The target is a bacterial TerB family tellurite resistance protein.

Target sequence: MEYTFQQKIAVMRILLDIIHADGIIDARETFFFNKLKEKFELQDEDHELVKSKNSLIALSQIKLLSDEQKADFAGLMSDMIIVDEDINVNEVTIYNIVSEFCGINISFEETTGKEHISVCTRS

Starting minibinder sequence: QEKEKYKAIIKLAKIWVKQFSNAKGKSPSDYLEELLKARKKISIKDFIKLFVKILDDLIKEILQ

Here is the predicted structure of the unmutated complex.
Amino acid sequence: MEYTFQQKIAVMRILLDIIHADGIIDARETFFFNKLKEKFELQDEDHELVKSKNSLIALSQIKLLSDEQKADFAGLMSDMIIVDEDINVNEVTIYNIVSEFCGINISFEETTGKEHISVCTRS
Amino acid sequence: QEKEKYKAIIKLAKIWVKQFSNAKGKSPSDYLEELLKARKKISIKDFIKLFVKILDDLIKEILQ
Repeated sequence: MEYTFQQKIAVMRILLDIIHADGIIDARETFFFNKLKEKFELQDEDHELVKSKNSLIALSQIKLLSDEQKADFAGLMSDMIIVDEDINVNEVTIYNIVSEFCGINISFEETTGKEHISVCTRS
Repeated sequence: QEKEKYKAIIKLAKIWVKQFSNAKGKSPSDYLEELLKARKKISIKDFIKLFVKILDDLIKEILQ
């Protein structure tokens, strides 16, 4: 999936926020994040751009992504949430907040295989 | 129990409200207080809608 440089920074900013919101920095989340930086061809100095990026601006930029890019971003969020294997209401609720704001019409269940994860976020 | 259910979500809200304050040079509004009160009073589905509305308000102000 193709992103511009600024779109990559915005995506990485929000994923970093999700990691930090969970409270404990998990090695598996850090590994996922670093592999994504490598896939995005971001250099070590670009990490400082991610850290300084305003998250609210990043959200507004993700909202303007194409539907194809939004679907890819939704998959990145769910992959990171799943990586530590402890899926809970907090993580799925964060997914739902970001996806609803950004206009991403893909449920967490759809990103992970429709019937693999049972979560009571709509009840 | 309810505190644990919303722990990561409230931490995320704190991160984003702080970034709003840094960008605008003003104190955060009562948005965190509104979210904290809501966890005890409304469903998780309605909580998500409230959070999204707060984000929309914050982002509109930053972009203006």

All structures and binding outcomes here come from computation, not from measurement.

Binder Leu12 rests against target Asp17, Ala21 and Ile94, while binder Leu58 grazes target Leu56. Would L12F with L58F make the binder better?

Result: Probably not; predicted binding is far worse than for the starting design, which remains the baseline. Phe58 settles against target Leu56, but Phe12 keeps only Ile94 of the leucine's three target partners. The ring may be too bulky there, though neither substitution is tested alone.

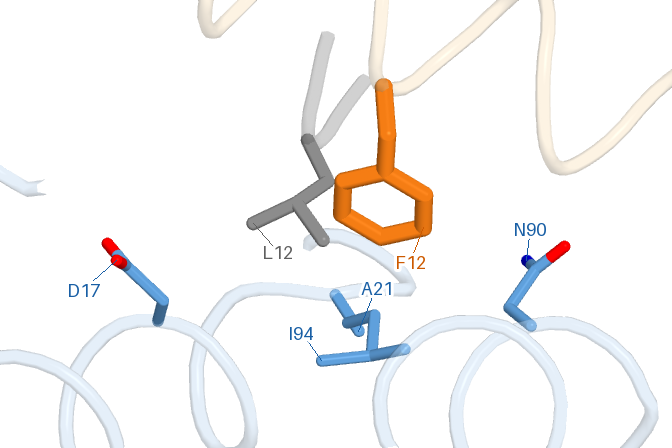
L12F near target Asp17, Ala21 and Ile94, with the old side chain gray, the new one orange and target residues blue. Dashes in these pictures mark polar contacts in a single prediction; some don't hold up in repeat predictions, and the text doesn't count them.

Binder Phe20 touches target Leu56, and binder Ile48 lies across target Thr93, Asn96 and Ile97. Would F20Y with I48Y count as affinity-maturing?

Result: No, predicted affinity stays about flat, and the baseline stands. Tyr20 only skims target Asn54 and Leu56, while Tyr48 keeps target Asn96 and Ile97. New contacts elsewhere, such as binder Ala8 with target Thr93, may offset the losses.

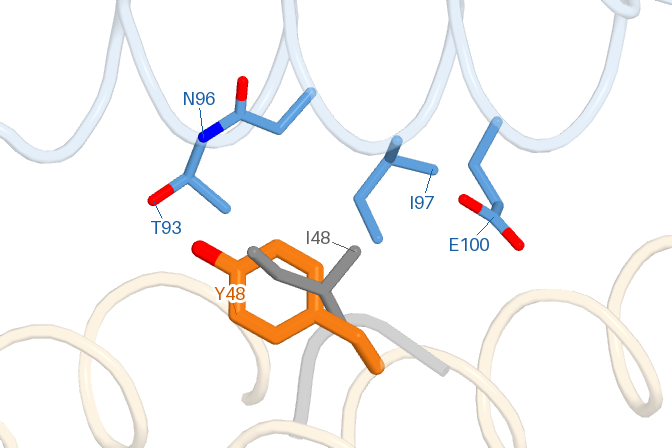
I48Y beside target Thr93, Asn96, Ile97 and Glu100.

Binder Ile48 and Val52 share target Ile97, with the valine also reaching target Glu100 and Phe101. True or false: I48A with V52A would boost affinity?

Result: False; computed affinity falls sharply, and both are discarded. Ala48 retains only target Ile97, which Ala52 no longer reaches. Two methyl groups probably bury too little of this target helix, despite a new salt bridge from binder Asp56 to target Lys63.

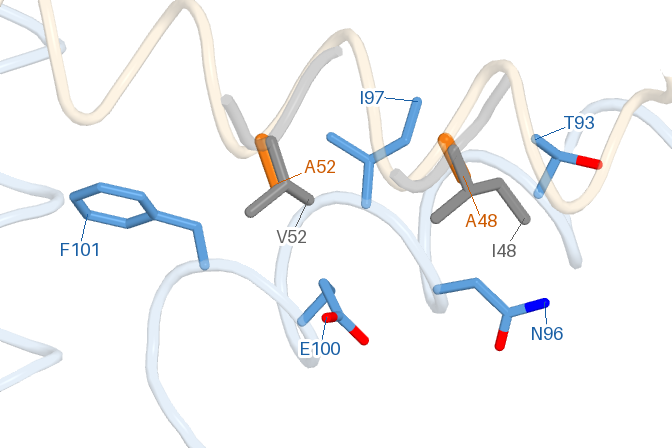
I48A and V52A facing target Thr93, Asn96, Ile97, Glu100 and Phe101.

Binder Lys7 makes a backbone hydrogen bond to target Asn90, and binder Leu55 contacts target Leu59 and Phe101. Would K7S with L55V help or hurt?

Result: They are predicted to hurt, so the baseline stays. Ser7 has no lasting target contact, and Val55 keeps only target Phe101. Valine may be too short to span both hydrophobic partners, although the serine could share the blame.

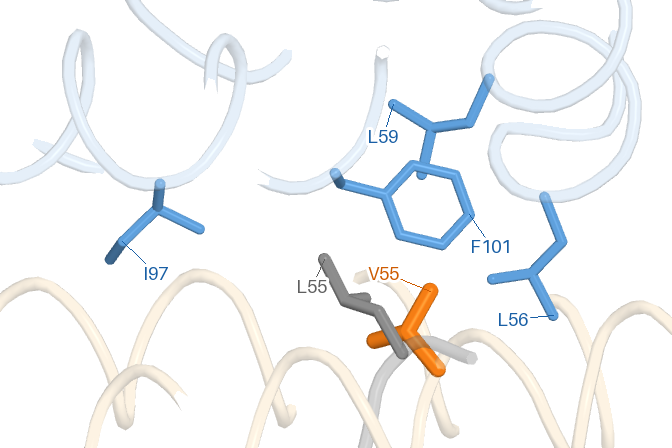
L55V among target Leu56, Leu59, Ile97 and Phe101.

Binder Val17 has no stable target contact, whereas binder Ile62 meets target Leu56 and Ile57. Is V17A with I62L a good or bad idea for binding?

Result: Predicted binding drops, so this design is set aside. Leu62 keeps both partners and Ala17 gains none, but binder Ile59 loses target Leu59. Trimming the valine might loosen the binder's own packing, something these contacts cannot establish.

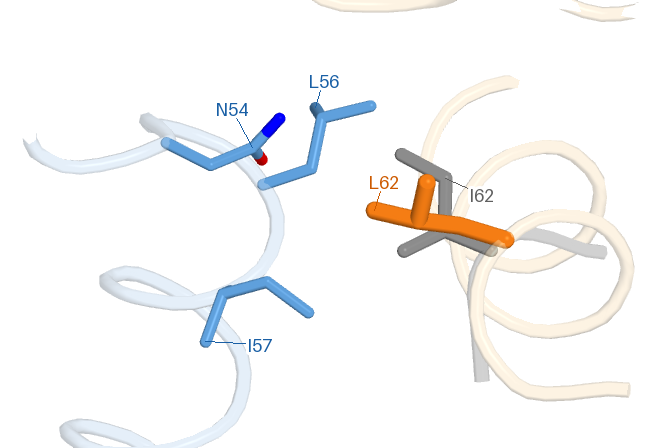
I62L next to target Asn54, Leu56 and Ile57.

Binder Gln19 hydrogen-bonds with target Asn54 and Ser55, and binder Ile59 nestles among target Leu56, Leu59 and Phe101. What is the verdict on Q19K with I59M?

Result: Unfavorable, with far weaker predicted binding; neither is kept. Lys19 gives up the hydrogen bonds and brings a positive charge near target Arg13, while Met59 trades target Leu59 for Ser60. Repulsion, lost bonds and poorer packing could all contribute.

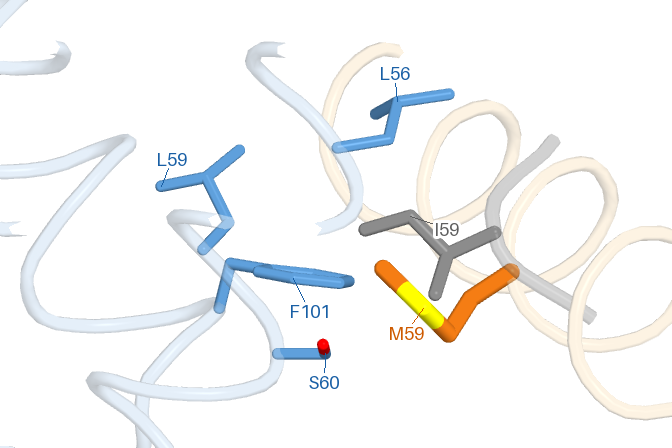
I59M amid target Leu56, Leu59, Ser60 and Phe101.

Binder Trp16 hydrogen-bonds to target Asp17 and covers target Ser55, Leu56 and Leu59; binder Leu55 spans target Leu59 and Phe101. Would W16H with L55N improve the binder?

Result: Probably not; the prediction is far worse, and the baseline holds. The binder cannot be placed reliably, so its new contacts are unknown. Smaller, more polar side chains plausibly fail to cover the hydrophobic surface around target Leu59.

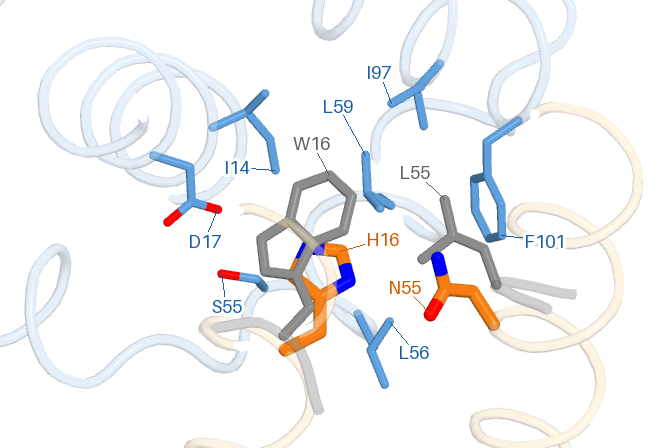
W16H and L55N with target Asp17, Leu56, Leu59 and Phe101.

Binder Asp56 just brushes target Lys63 and Phe101, while binder Ile62 leans on target Leu56 and Ile57. Would D56F with I62N mature affinity?

Result: No, predicted affinity erodes severely, and both are dropped. Phe56 engages target Phe101, but Asn62 holds no steady contact, and binder Leu55 and Ile59 both lose target Leu59. A polar amide likely suits the isoleucine's two aliphatic partners poorly.

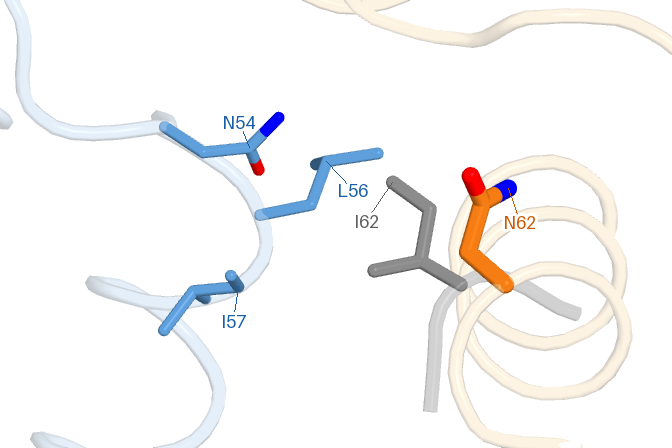
I62N near target Asn54, Leu56 and Ile57.

Binder Ile44 touches target Thr93, and binder Ile62 sits on target Leu56 and Ile57. True or false: I44A with I62L would raise affinity?

Result: False; computed affinity stays roughly level, leaving the baseline in place. Ala44 loses its contact, and binder Ile59 loses target Leu59, but Leu62 retains both partners. This suggests that the contact from binder position 44 is dispensable.

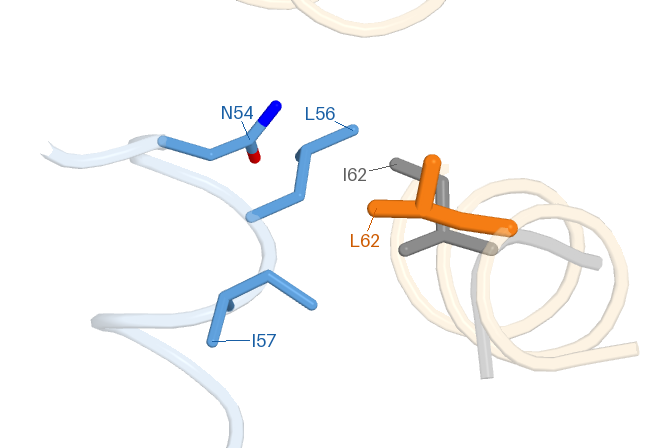
I62L alongside target Asn54, Leu56 and Ile57.

Binder Ala8 lies against target Asn90 and makes a backbone hydrogen bond to it; binder Asp56 scarcely reaches target Lys63 and Phe101. Would A8L with D56M help or hurt?

Result: They hurt badly in the prediction and are not kept. Leu8 reaches target Asn90, Thr93 and Ile94, and Met56 meets target Phe101, yet binder Lys5, Lys11 and Leu12 each lose a contact. The larger leucine may displace the binder's first helix.

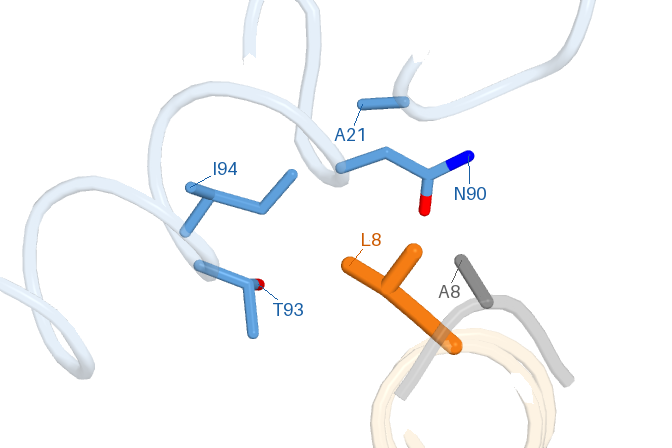
A8L near target Ala21, Asn90, Thr93 and Ile94, with the old binder overlaid on the new pose.

Binder Ile44 contacts target Thr93, while binder Glu61 has no consistent target partner. Is I44A with E61V a good or bad idea for binding?

Result: Predicted binding drops steeply, so the baseline is unchanged. Neither new residue engages the target, and binder Phe20 and Ile59 lose target Leu56 and Leu59, respectively. Since I44A is tolerated alongside I62L, suspicion falls on E61V, perhaps because valine favors helices less than glutamate does.

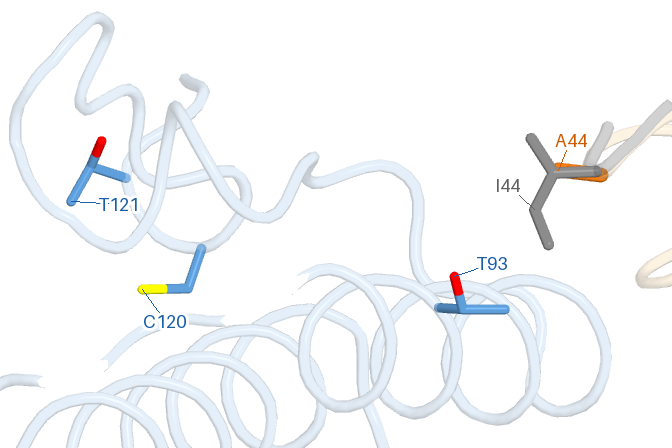
I44A beside target Thr93, Cys120 and Thr121.

Binder Gln19 bonds with target Asn54 and Ser55, and binder Ile48 covers target Thr93, Asn96 and Ile97. What is the verdict on Q19D with I48N?

Result: Unfavorable, with weaker modelled binding; both are discarded. Asp19 preserves the hydrogen bonds and adds a salt bridge to target Arg13, but Asn48 touches only target Ile97. Lost packing at binder position 48 may outweigh the new charge pair.

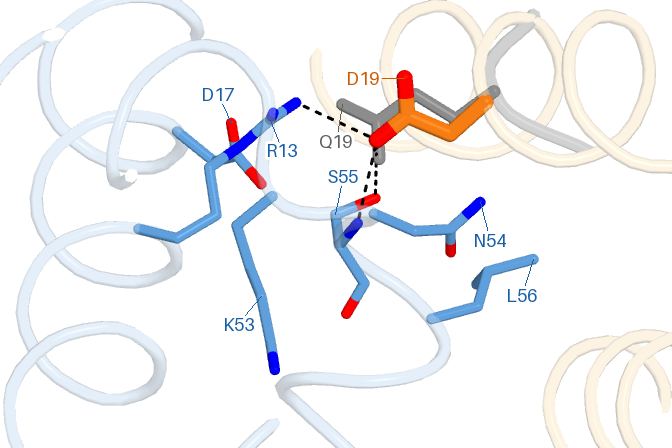
Q19D among target Arg13, Asn54 and Ser55.

Binder Ile9 rests on target Asn90 and Thr93, and binder Ile62 on target Leu56 and Ile57. Would I9V with I62L make the binder better?

Result: Probably, yes; predicted binding improves, and this design becomes the baseline. Both residues keep their partners, and Val9 adds a backbone hydrogen bond to target Asn90. Earlier designs with I62L show no gain, hinting that the smaller valine seats the first helix better, though it is never tested alone.

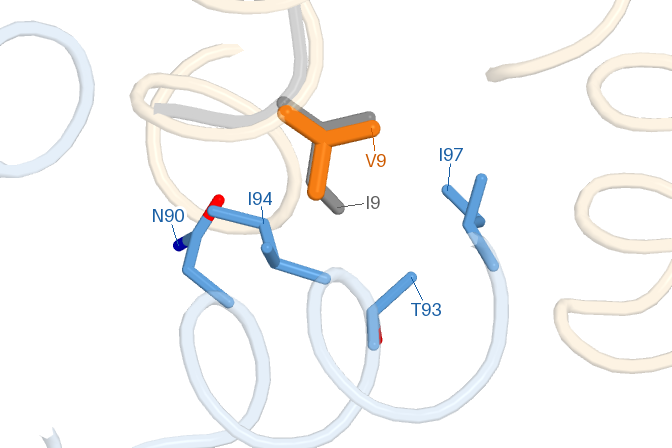
I9V facing target Asn90, Thr93, Ile94 and Ile97.

In this baseline, binder Lys7 makes a backbone hydrogen bond to target Asn90, and binder Ile59 touches target Leu56 and Phe101. Would K7H with I59T be affinity-maturing?

Result: No, expected affinity is about flat, and neither is adopted. His7 has no stable contact, while Thr59 keeps both partners. Threonine branches like isoleucine, which may preserve enough of the fit.

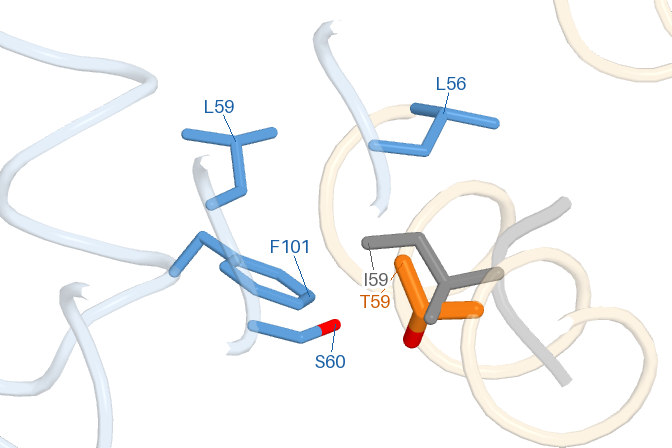
I59T amid target Leu56, Leu59, Ser60 and Phe101.

Binder Ile15 lies against target His20, and binder Asp56 grazes target Lys63 and Phe101. True or false: I15V with D56Q would boost affinity?

Result: False; predicted affinity hardly moves, so the baseline stays. Val15 loses the histidine and merely brushes target Asp17, while Gln56 settles on target Phe101. These effects may be minor, or may cancel.

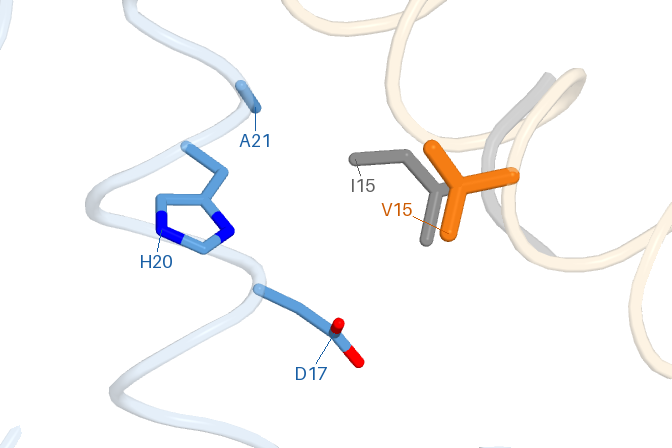
I15V near target Asp17, His20 and Ala21.

Binder Lys5 makes a backbone hydrogen bond to target Asn90, and binder Leu12 contacts target Asp17, Ala21 and Ile94. Would K5R with L12T help or hurt?

Result: They are predicted to help, and both join the baseline. Thr12 now touches target Ile97, binder Trp16 gains target Ile94, and binder Lys11 hydrogen-bonds to the backbone of target Ala21. The smaller threonine may let the helix resettle. The contacts explain the gain only partly, since several bonds to target Asn90 vanish and Arg5 approaches the similarly charged target Arg122.

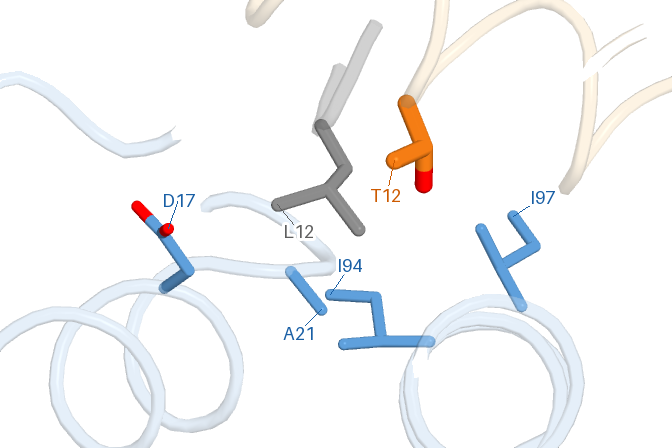
L12T with target Asp17, Ala21, Ile94 and Ile97.

Binder Glu34 and Asp46, on the second and third helices, have no lasting target contacts. Is E34Q with D46E a good or bad idea for binding?

Result: Neither, really; predicted binding holds steady, and the baseline is retained. The new residues also lack target partners, which probably explains why these conservative substitutions matter little.

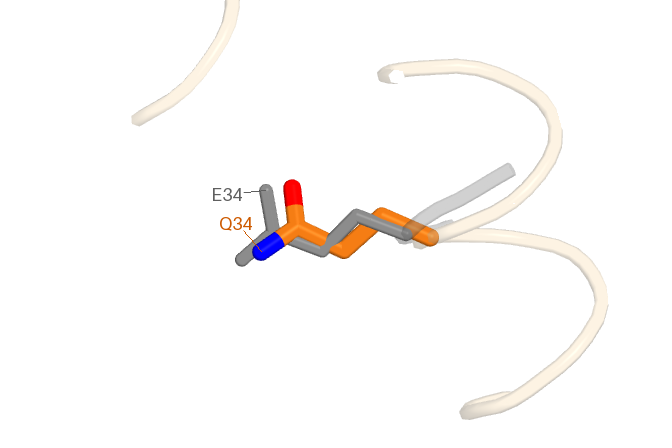
E34Q, with no target residue near enough to draw.

The best design carries K5R, I9V, L12T and I62L. It is predicted to bind far better than the start, through a confidently modelled interface.

Final sequence: QEKERYKAVIKTAKIWVKQFSNAKGKSPSDYLEELLKARKKISIKDFIKLFVKILDDLIKELLQ

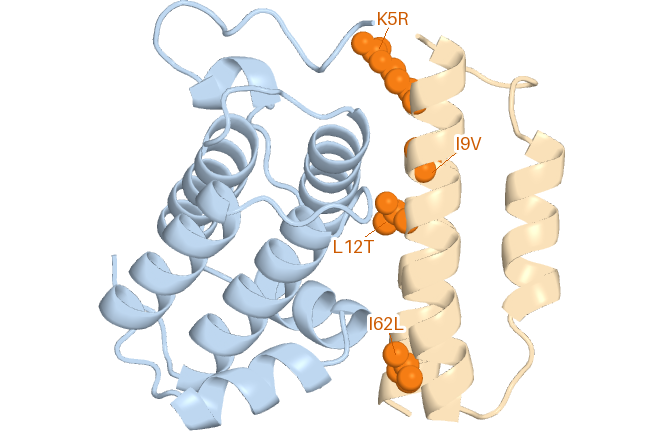
The final complex, with the target pale blue, the binder pale orange and the substituted side chains as orange spheres.

The predictions favor a binder whose first and third helices cover target Leu56, Ile57, Leu59, Ile94, Ile97 and Phe101. On the first helix, Trp16 combines broad packing with a hydrogen bond to target Asp17, and Gln19 bonds to target Ser55. Compact residues at binder positions 8, 9 and 12 appear to suit the target surface from Asn90 to Ile97. On the third helix, the favored side chains at 48, 52, 55, 59 and 62 are branched and hydrophobic, supported by Phe51, although Tyr48 and Thr59 seem tolerated.

Designs are predicted to fare worse with added bulk at binder position 8 or 12, lysine at 19, histidine at 16, alanines at 48 and 52, valine at 55 or 61, or asparagine at 48, 55 or 62. Because the substitutions all come in pairs, each of these single-position preferences remains an inference.